User: What is the target here, and where on it does the binder sit?

Expert: It is acyl carrier protein from the bacterium Pedobacter steynii, a small protein whose family carries growing fatty acid chains during their synthesis. The sequence shown may be only one domain of it. The site is mostly helical: leucines L9, L12 and L16 lie among the acids E6, D13, E17, E25 and E55, with R26, Y58 and R59 nearby. Loop residues M1 to L4 and L28 complete it.

User: Here are the sequences the discussion starts from, numbered straight along each chain rather than by an antibody scheme.
Target: MKKLTETDLMVLDSILEACPTEKVERYLAPGASLADDLGLSRHEINLIGFTVEQELQYRGFPALTDEQILSWEKVQDIIDAVVGITAANSK
Starting nanobody: QVQLQESGGGLVQPGGSLRLSCAASGSISSIRSTGWYRQPPGKQREWVATIFFGGLTLYADSVKGRFAISRDNAKNTVYLQMNDLKPEDTAVYYCNARLRFGSSWGQGTQVTVSS

Predicted complex (target, then binder):
Amino acid sequence: MKKLTETDLMVLDSILEACPTEKVERYLAPGASLADDLGLSRHEINLIGFTVEQELQYRGFPALTDEQILSWEKVQDIIDAVVGITAANSK
Amino acid sequence: QVQLQESGGGLVQPGGSLRLSCAASGSISSIRSTGWYRQPPGKQREWVATIFFGGLTLYADSVKGRFAISRDNAKNTVYLQMNDLKPEDTAVYYCNARLRFGSSWGQGTQVTVSS
């Protein structure tokens, strides 16, 4: 059973901030498909990537890569990318 | 800066109910989401529930169906309605406001579920 972490919550906040659409507000969850469940376009996924990158940058972490952002299919993929960056560069 | 004050904790019998309140003051327009966490005796703090921008709510599996998080924007207060309380719900409950940059924590309110 999944417990939501601080990283999970940050990513969910970022998605809602970038793309506060009816589908996102209704169906947002870590297991949700960006395209199929949330109805997000490539442009909207890129906007989410930019929003997440701003928070990472504020916290002093490296930026996401274009390859990472292009690879995202589910909300969990975004979470995994942020976890990877923050774990590799923490403490 | 955002200040949070929890209230509504207490002693309750198993099966009982409590409603916790988290009143926010200060730069409240900067709050993106507000959540409840709890720290059981001798354990690490764990996530309970969050209410996000726009009203989306998410719950930990251990409380889903028994707890309900809600928000009154006129009072700048987030509530946690806790029903069908069990001894394992005994903990200090903390409210957390997630800001665009950083977060703010309350000081906590004790909930004790005991016969």
């Amino acid at each position: 059973m999944k417990k939501l972490t601080e990283t999970d919550l940050m990513v969910l906040d970022s998605i809602l901030e970038a793309c506060p659409t009816e589908k996102v507000e209704r169906y947002l969850a870590p297991g949700a498909s960006l395209a199929d469940d949330l109805g997000l376009s490539r442009h909207e996924i890129n906007l989410i990537g930019f929003t997440v990158e701003q928070e990472l940058q504020y916290r002093g972490f490296p930026a996401l890569t274009d390859e990472q952002i292009l690879s995202w299919e589910k909300v969990q993929d975004i979470i995994d990318a942020v976890v990877g960056i923050t774990a590799a560069n923490s403490k | 800066q955002v200040q949070l004050q929890e209230s509504g904790g207490g002693l309750v019998q198993p099966g009982g109910s409590l409603r916790l309140s988290c009143a926010a003051s200060g730069s409240i327009s900067s709050i993106r989401s507000t959540g409840w966490y709890r720290q059981p005796p001798g354990k690490q703090r764990e996530w309970v529930a969050t209410i996000f921008f726009g009203g989306l709510t998410l719950y930990a599996d251990s409380v889903k169906g028994r707890f309900a998080i809600s928000r009154d924007n006129a009072k700048n207060t987030v509530y946690l309605q806790m029903n069908d309380l069990k001894p394992e719900d005994t903990a200090v409950y903390y409210c957390n406001a997630r800001l665009r940059f950083g977060s703010s924590w309350g000081q906590g309110t004790q909930v004790t579920v005991s016969s």
How does that nanobody hold on, and how far can the answers be trusted?

Expert: All the structures and binding effects discussed here are computed estimates, and only experiments could confirm them. In the starting model, the binder's S33 in CDR1 hydrogen-bonds to the target's D13. From CDR2, T50 rests on L9, F52 covers L9, L12, D13 and L16, L56 meets L28, and L58 meets L4. Framework residues W47 and D61 touch L4 and M1. In CDR3, R98 forms salt bridges with E6 and D13 and lies against L9 and M10, though near the like charge of R59. R100 pairs with E17, and F101 leans on Y58.

User: The first variant combines S33F in CDR1 with F53I and L58Q in CDR2. S33 bonds to the target's D13, F53 only grazes L16, and L58 sits on L4. Would these edits be considered an affinity-maturing change?

Expert: No, predicted affinity erodes, and the starting design stays the running best. The modelled complex is too uncertain to read new contacts from. One possible reason is that Q58 puts a polar side chain where a greasy one met L4, but the three edits can't be separated.

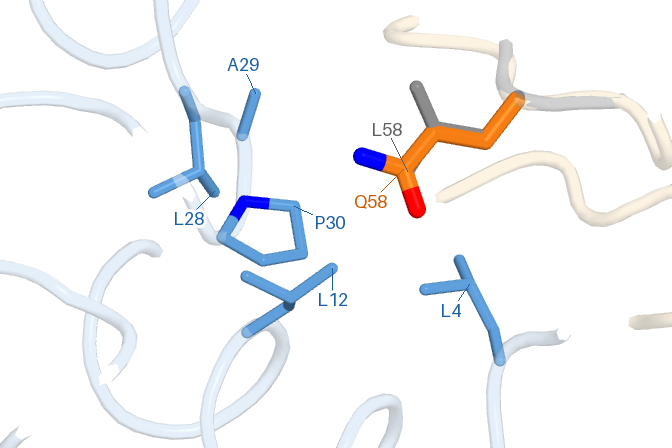
Close-up of L58Q laid onto the earlier design's pose, with the old side chain gray, the new one orange and the target's L4, L12, L28, A29 and P30 blue. The close-ups each come from a single predicted structure, whose polar contacts are dashed; the text goes by what most predictions agree on, which may be fewer bonds.

User: Next is T50I with F53I, both in CDR2, and F101L in CDR3. T50 rests on the target's L9, F53 skims L16, and F101 leans on Y58. Does this leave binding unchanged?

Expert: No, binding is expected to go down, so none of the three is kept. No dependable pose emerges for the new side chains. F101L does swap an aromatic ring for a smaller, non-aromatic group beside Y58, which may contribute, but nothing here isolates it.

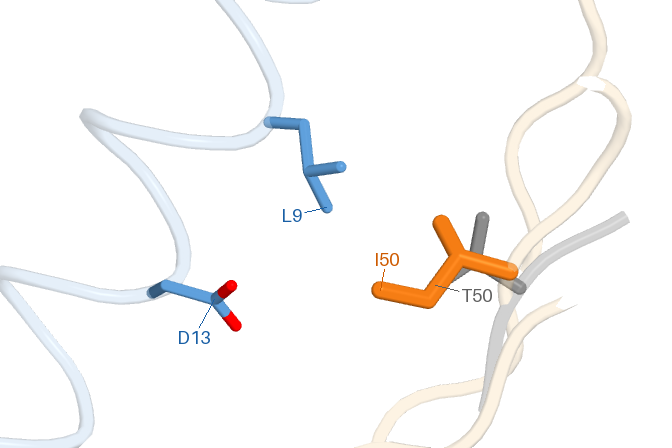
Close-up of T50I, with the target's L9 and D13.

User: What about R32G and S33A in CDR1 plus T50Y in CDR2? R32 lightly touches the target's D13 and E17, S33 bonds to D13, and T50 lies on L9. If we swap in this variant, does the binder hold onto the target any differently?

Expert: Yes, it is predicted to lose hold, and the start remains the running best. The new contacts can't be read with confidence. Glycine removes a positive charge near two acids, and alanine cannot make serine's side-chain hydrogen bond, so a weaker grip on the acidic patch is a fair inference. T50Y could also share the blame.

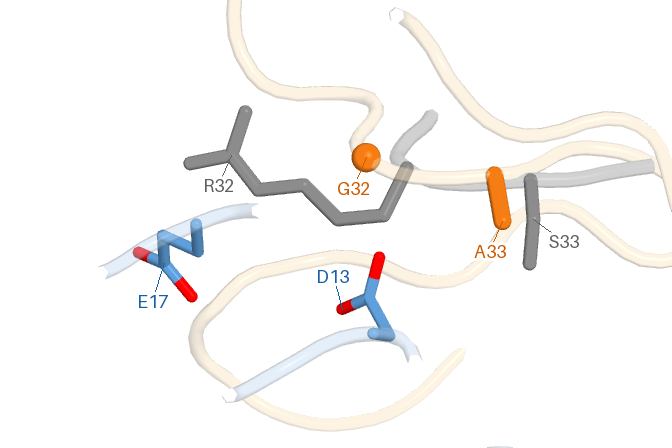
Close-up of R32G and S33A, with the target's D13 and E17.

User: Now T50V and L56N in CDR2, with F101Y in CDR3. Their old partners on the target are L9, L28 and Y58 respectively. Would that count as affinity-maturing?

Expert: No, the prediction is that it erodes affinity, and the edits are dropped. The model doesn't place the changed residues reliably. Asparagine is polar where leucine met L28, which probably suits that spot less well, though the other two edits may matter as much.

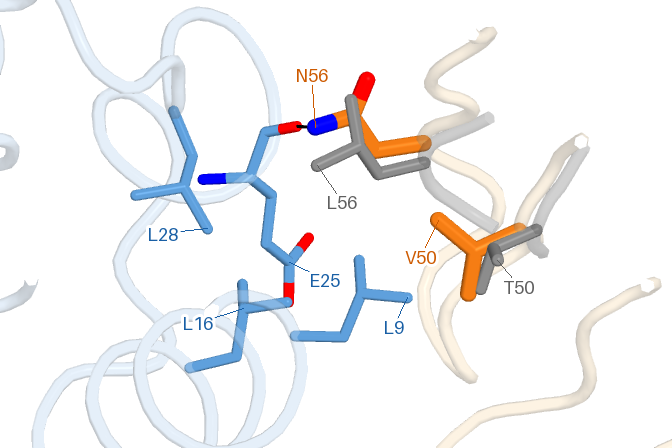
Close-up of L56N and T50V, with the target's L9, L16, E25 and L28.

User: Then F52I in CDR2, paired with F101Y in CDR3. F52 spreads over the target's L9, L12, D13 and L16, while F101 leans on Y58. Is binding left unchanged?

Expert: No, it is modelled as going down, and the running best stands. The interface can't be resolved well enough to list what I52 or Y101 touches. Isoleucine is smaller than phenylalanine and has no ring, so it may cover less of the leucine surface. F101Y was also present in the previous variant, so its own effect stays unknown.

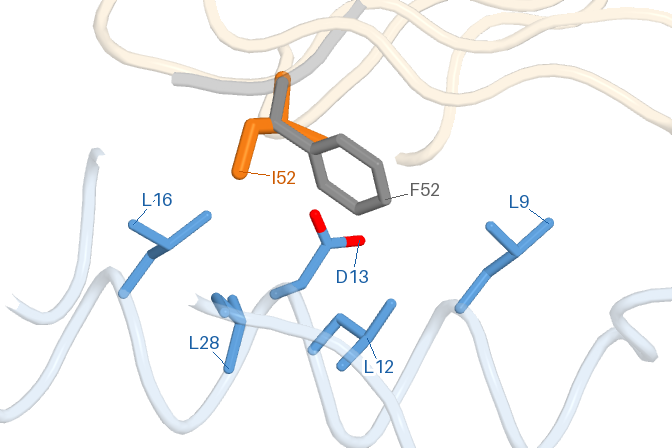
Close-up of F52I laid onto the earlier design's pose, with the target's L9, L12, D13, L16 and L28.

User: Here is a single edit, T50M in CDR2, where T50 lies against the target's L9. Does the binder hold on any differently?

Expert: Yes, it is expected to lose hold, and T50 stays. Because the edit stands alone, the predicted loss belongs to it. M50 has no trustworthy pose, so the contacts don't explain the result. Methionine is larger and less polar than threonine, which suggests this position favors something compact and polar.

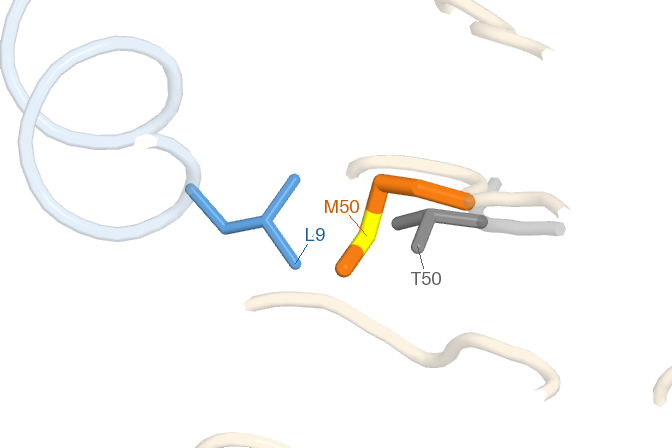
Close-up of T50M, with the target's L9.

User: Consider S33G in CDR1 with F52N in CDR2. S33 hydrogen-bonds to the target's D13, and F52 covers L9, L12, D13 and L16. Is this an affinity-maturing pair?

Expert: No, predicted affinity falls, and neither edit is carried forward. The pose is again too unsure to show replacement contacts. Glycine has no side chain to bond with D13, and asparagine is small and polar against a largely greasy surface. Either loss could be responsible.

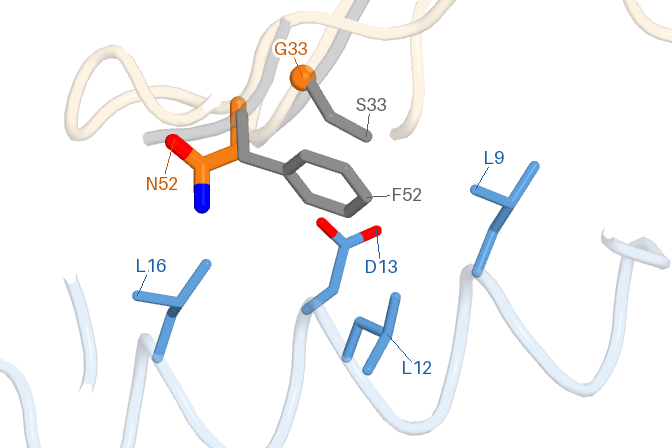
Close-up of F52N and S33G laid onto the earlier design's pose, with the target's L9, L12, D13 and L16.

User: Another edit on its own is L56S in CDR2. L56 sits against the target's L28. Does it leave binding as it was?

Expert: No, binding is predicted to drop, and L56 is retained. This time the effect can be assigned to the one edit. Although S56 isn't confidently placed, serine is small and polar, so it likely makes a poorer partner for L28 than leucine does.

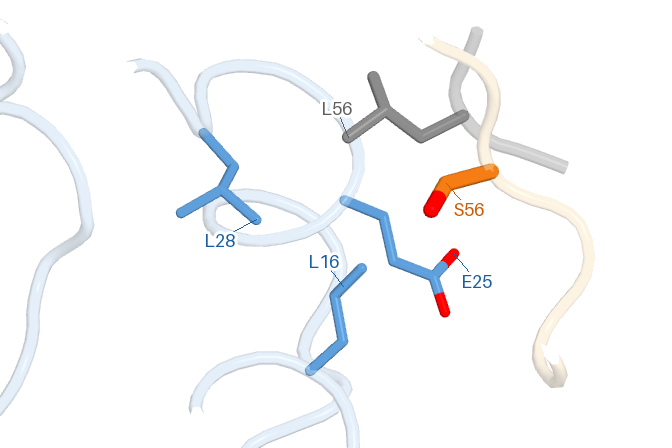
Close-up of L56S, with the target's L16, E25 and L28.

User: And F53M alone, also in CDR2? F53 makes only slight contact with the target's L16. Does the binder hold on any differently with methionine there?

Expert: Yes, it is predicted to hold on far better, so F53M is carried forward and the start plus F53M becomes the running best. M53 still only brushes L16, so the listed contacts don't account for such a large gain. What can be said is that methionine stays greasy while replacing a rigid ring with a flexible chain.

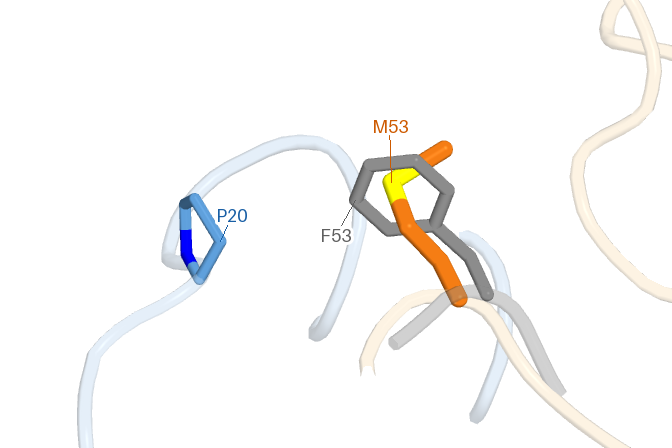
Close-up of F53M, with the target's P20.

User: On that background, take G54F in CDR2 with R98Y and G102R in CDR3. G54 grazes the target's E25 and G102 grazes Y58. R98 now has salt bridges with E6, D13 and E55 and also covers L9 and M10. Would this mature affinity?

Expert: No, it is predicted to erode affinity badly, and the running best keeps all three original residues. No settled pose shows where the new side chains go. Tyrosine gives up the positive charge that faced three acids, a plausible cost, but two glycines also become bulky, so the blame can't be divided.

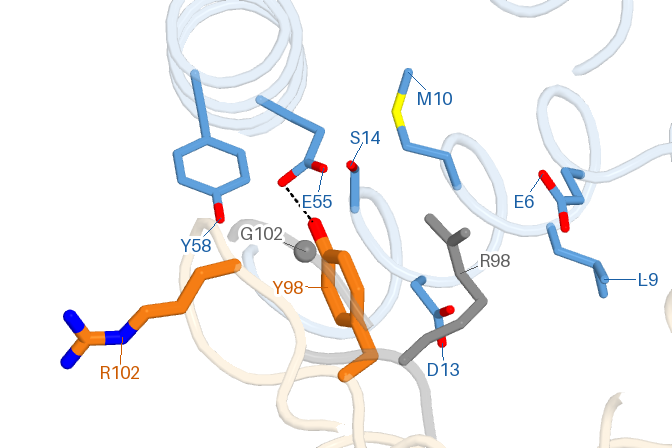
Close-up of R98Y and G102R, with the target's E6, L9, M10, D13, S14, E55 and Y58.

User: Try R98M and F101G, both in CDR3. R98 has those same salt bridges and greasy contacts, and F101 leans on the target's Y58. Is binding unchanged?

Expert: No, binding is predicted to go up, and both edits join F53M in the running best. M98 lies against E6, L9, M10 and D13, and the backbone of G101 hydrogen-bonds to E55. R100 now pairs with E55 and rests on Y58 instead of E17, while S33 adds a backbone hydrogen bond to D13. There are losses too: Y37's hydrogen bond to E6 and L58's contact with L4. Methionine probably suits greasy L9 and M10, but the pair shares the credit.

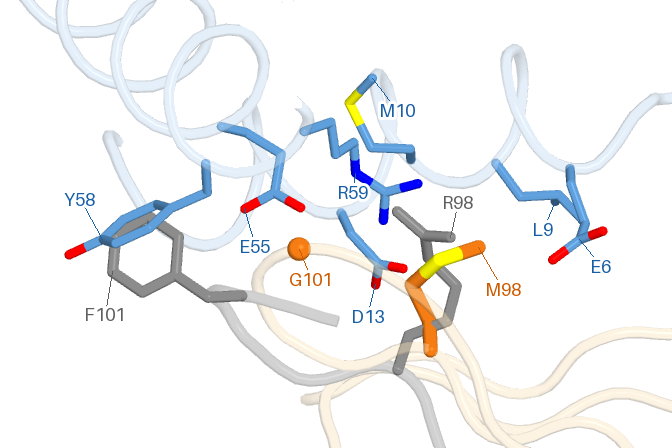
Close-up of R98M and F101G, with the target's E6, L9, M10, D13, E55, Y58 and R59.

User: From there, S33F in CDR1 comes with M98I and L99I in CDR3. S33 bonds to the target's D13 through both side chain and backbone, M98 has the contacts just described, and L99's backbone bonds to R59. Does the binder hold on differently?

Expert: Yes, it is modelled as losing much of its hold, and the running best is unchanged. F33 covers L9, M10 and D13, but I98 keeps only E6 and I99 has no steady contact. R32 gains a salt bridge with D13, and L56 moves from L28 to L16. Hydrogen bonds from G102's backbone to R59 and from S103 to E6 disappear. Isoleucine is shorter than methionine, which may explain the reduced reach at 98, though not the whole drop.

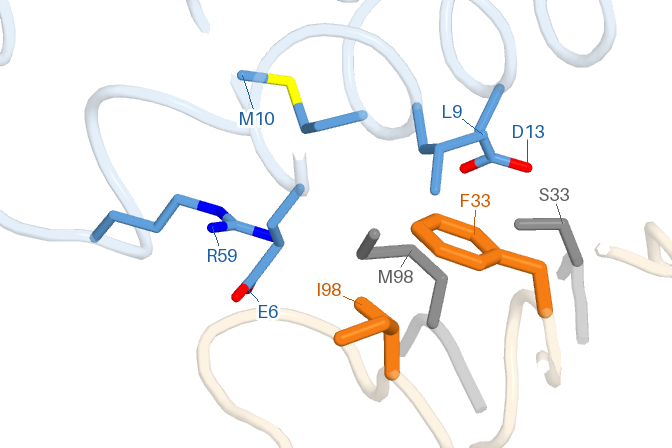
Close-up of M98I and S33F, with the target's E6, L9, M10, D13 and R59.

User: Now R32K in CDR1, G55N in CDR2 and N96K in CDR3. R32 forms salt bridges with the target's E17 and E55, hydrogen-bonds to S14 and the backbone of D13, and lies on D13. G55 has no steady contact, and N96 merely grazes E6. Would this be affinity-maturing?

Expert: Yes, predicted affinity improves, and all three edits enter the running best. K32 keeps both salt bridges and its contact with D13 but not the hydrogen bonds. K96 gains a salt bridge with E6, a sensible match of opposite charges, while N55 still touches nothing steadily. M53 now rests on L16 and E17, and L58 regains L4. In exchange, E46 loses its salt bridge with K3, and F52 and M98 leave D13. No single edit can claim the gain.

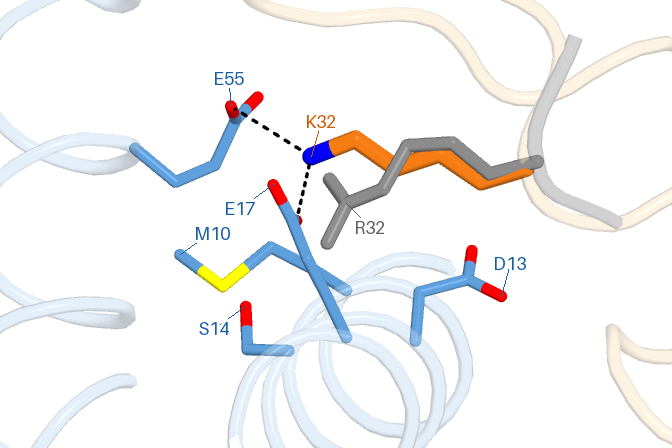
Close-up of R32K, with the target's M10, D13, S14, E17 and E55.

User: Next, L58Y in CDR2 with G101L and G102R in CDR3. L58 sits on the target's M1 and L4, while the backbones of G101 and G102 hydrogen-bond to E55 and R59. Does binding stay the same?

Expert: No, it is predicted to go down sharply, and the three residues stay as they were. The model gives no reliable view of the replacements. Each one is bulkier than what it replaces, and R102 would bring positive charge near R59, so crowding or repulsion is possible. Which edit matters most is unknown.

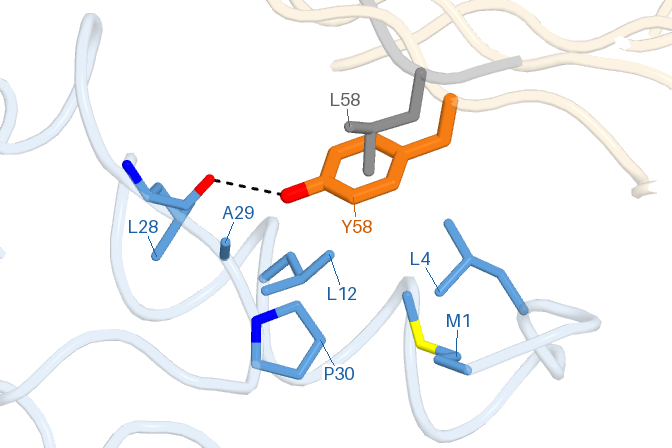
Close-up of L58Y, with the target's M1, L4, L12, L28, A29 and P30.

User: How about K32L in CDR1, M53I in CDR2 and M98R in CDR3? K32 pairs with the target's E17 and E55, M53 rests on L16 and E17, and M98 lies on E6, L9 and M10. Is the hold any different?

Expert: Yes, the binder is expected to hold on far less well, and nothing is carried forward. L32 touches D13 and E17 without salt bridges, and I53 keeps only L16. R98 pairs with E6 and D13 and still covers L9 and M10, but lies near R59's like charge. Y37 gains contact with E6, F52 trades L9 for D13, and D61 loses its hydrogen bond to M1's backbone. An uncharged leucine cannot replace lysine's pairing with acids, which is one likely cost among three edits.

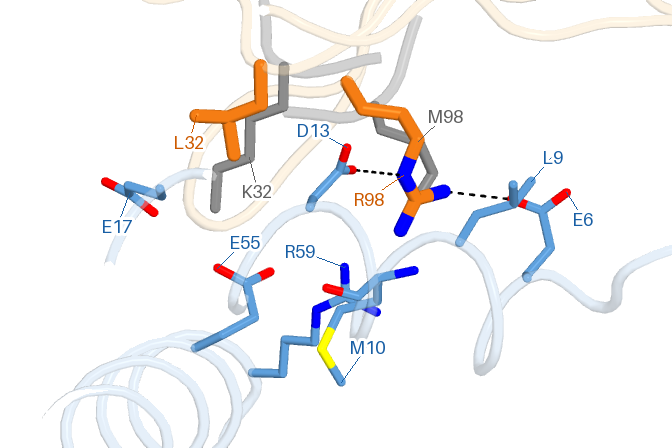
Close-up of M98R and K32L, with the target's E6, L9, M10, D13, E17, E55 and R59.

User: Finally, K96H and M98W, both in CDR3. K96 has its salt bridge with the target's E6, and M98 lies on E6, L9 and M10. Is this an affinity-maturing change?

Expert: No, a large loss of affinity is predicted, and the running best stands. H96 only skims L9, so the salt bridge is gone. W98 spreads over E6, L9, M10, D13 and R59, yet this broader contact doesn't rescue the variant. T50 shifts from L9 to L4, F52 gains D13, L99's backbone bonds to R59, and L58 leaves L4. Losing the charge pair at 96 is a reasonable suspect, but the large tryptophan may contribute.

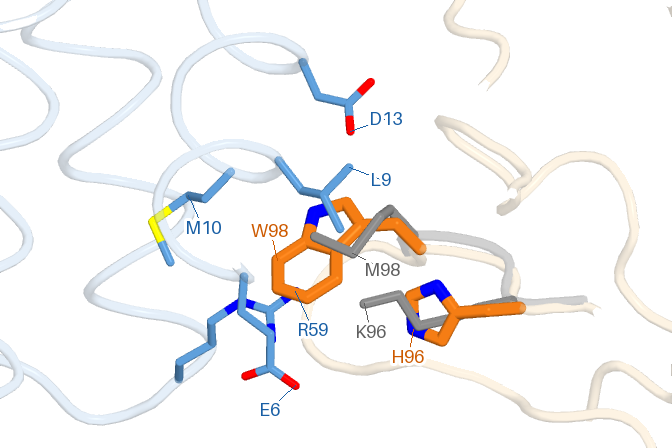
Close-up of M98W and K96H, with the target's E6, L9, M10, D13 and R59.

User: So which design comes out on top?

Expert: The one carrying R32K, F53M, G55N, N96K, R98M and F101G. It is predicted to bind far better than the start, with a confidently modelled interface.
Final nanobody: QVQLQESGGGLVQPGGSLRLSCAASGSISSIKSTGWYRQPPGKQREWVATIFMGNLTLYADSVKGRFAISRDNAKNTVYLQMNDLKPEDTAVYYCKAMLRGGSSWGQGTQVTVSS

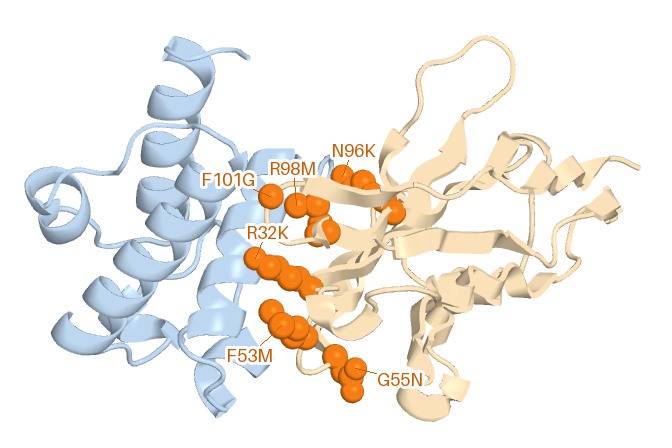
The whole final complex, with the target pale blue, the binder pale orange and the side chains that differ from the start as orange spheres.

User: What does this target want from a binder?

Expert: The predictions favor greasy side chains over the target's leucines, and positive charge at the edges where its acids lie. In CDR2, keep F52 over L9, L12 and L16, L56 on L28, and L58 by M1 and L4. Every replacement tried at these positions accompanies a predicted loss, though only L56S is tested alone. Keep T50 compact and polar: T50M alone is unfavorable, and the valine, isoleucine and tyrosine variants fare poorly in combinations. At 53, methionine has the clearest support, while isoleucine appears only in losing combinations.

In CDR1, S33 suits D13, and lysine at 32 pairs with E17 and E55. In CDR3, K96 answers E6, and M98 fits beside L9 and M10. Arginine works at 98 in the start, but tyrosine, isoleucine, tryptophan and a return to arginine all sit in variants predicted to do much worse. Glycines at 101 and 102 offer backbone hydrogen bonds to E55 and R59, so bulk there is a risk. The support for 32, 33, 96, 98, 101 and 102 comes only from combined edits, and G55N has no contact to explain any benefit. What to avoid, then, is polar groups facing the leucines, lost positive charge beside the acids, and the assumption that a larger side chain or more contact will raise predicted affinity.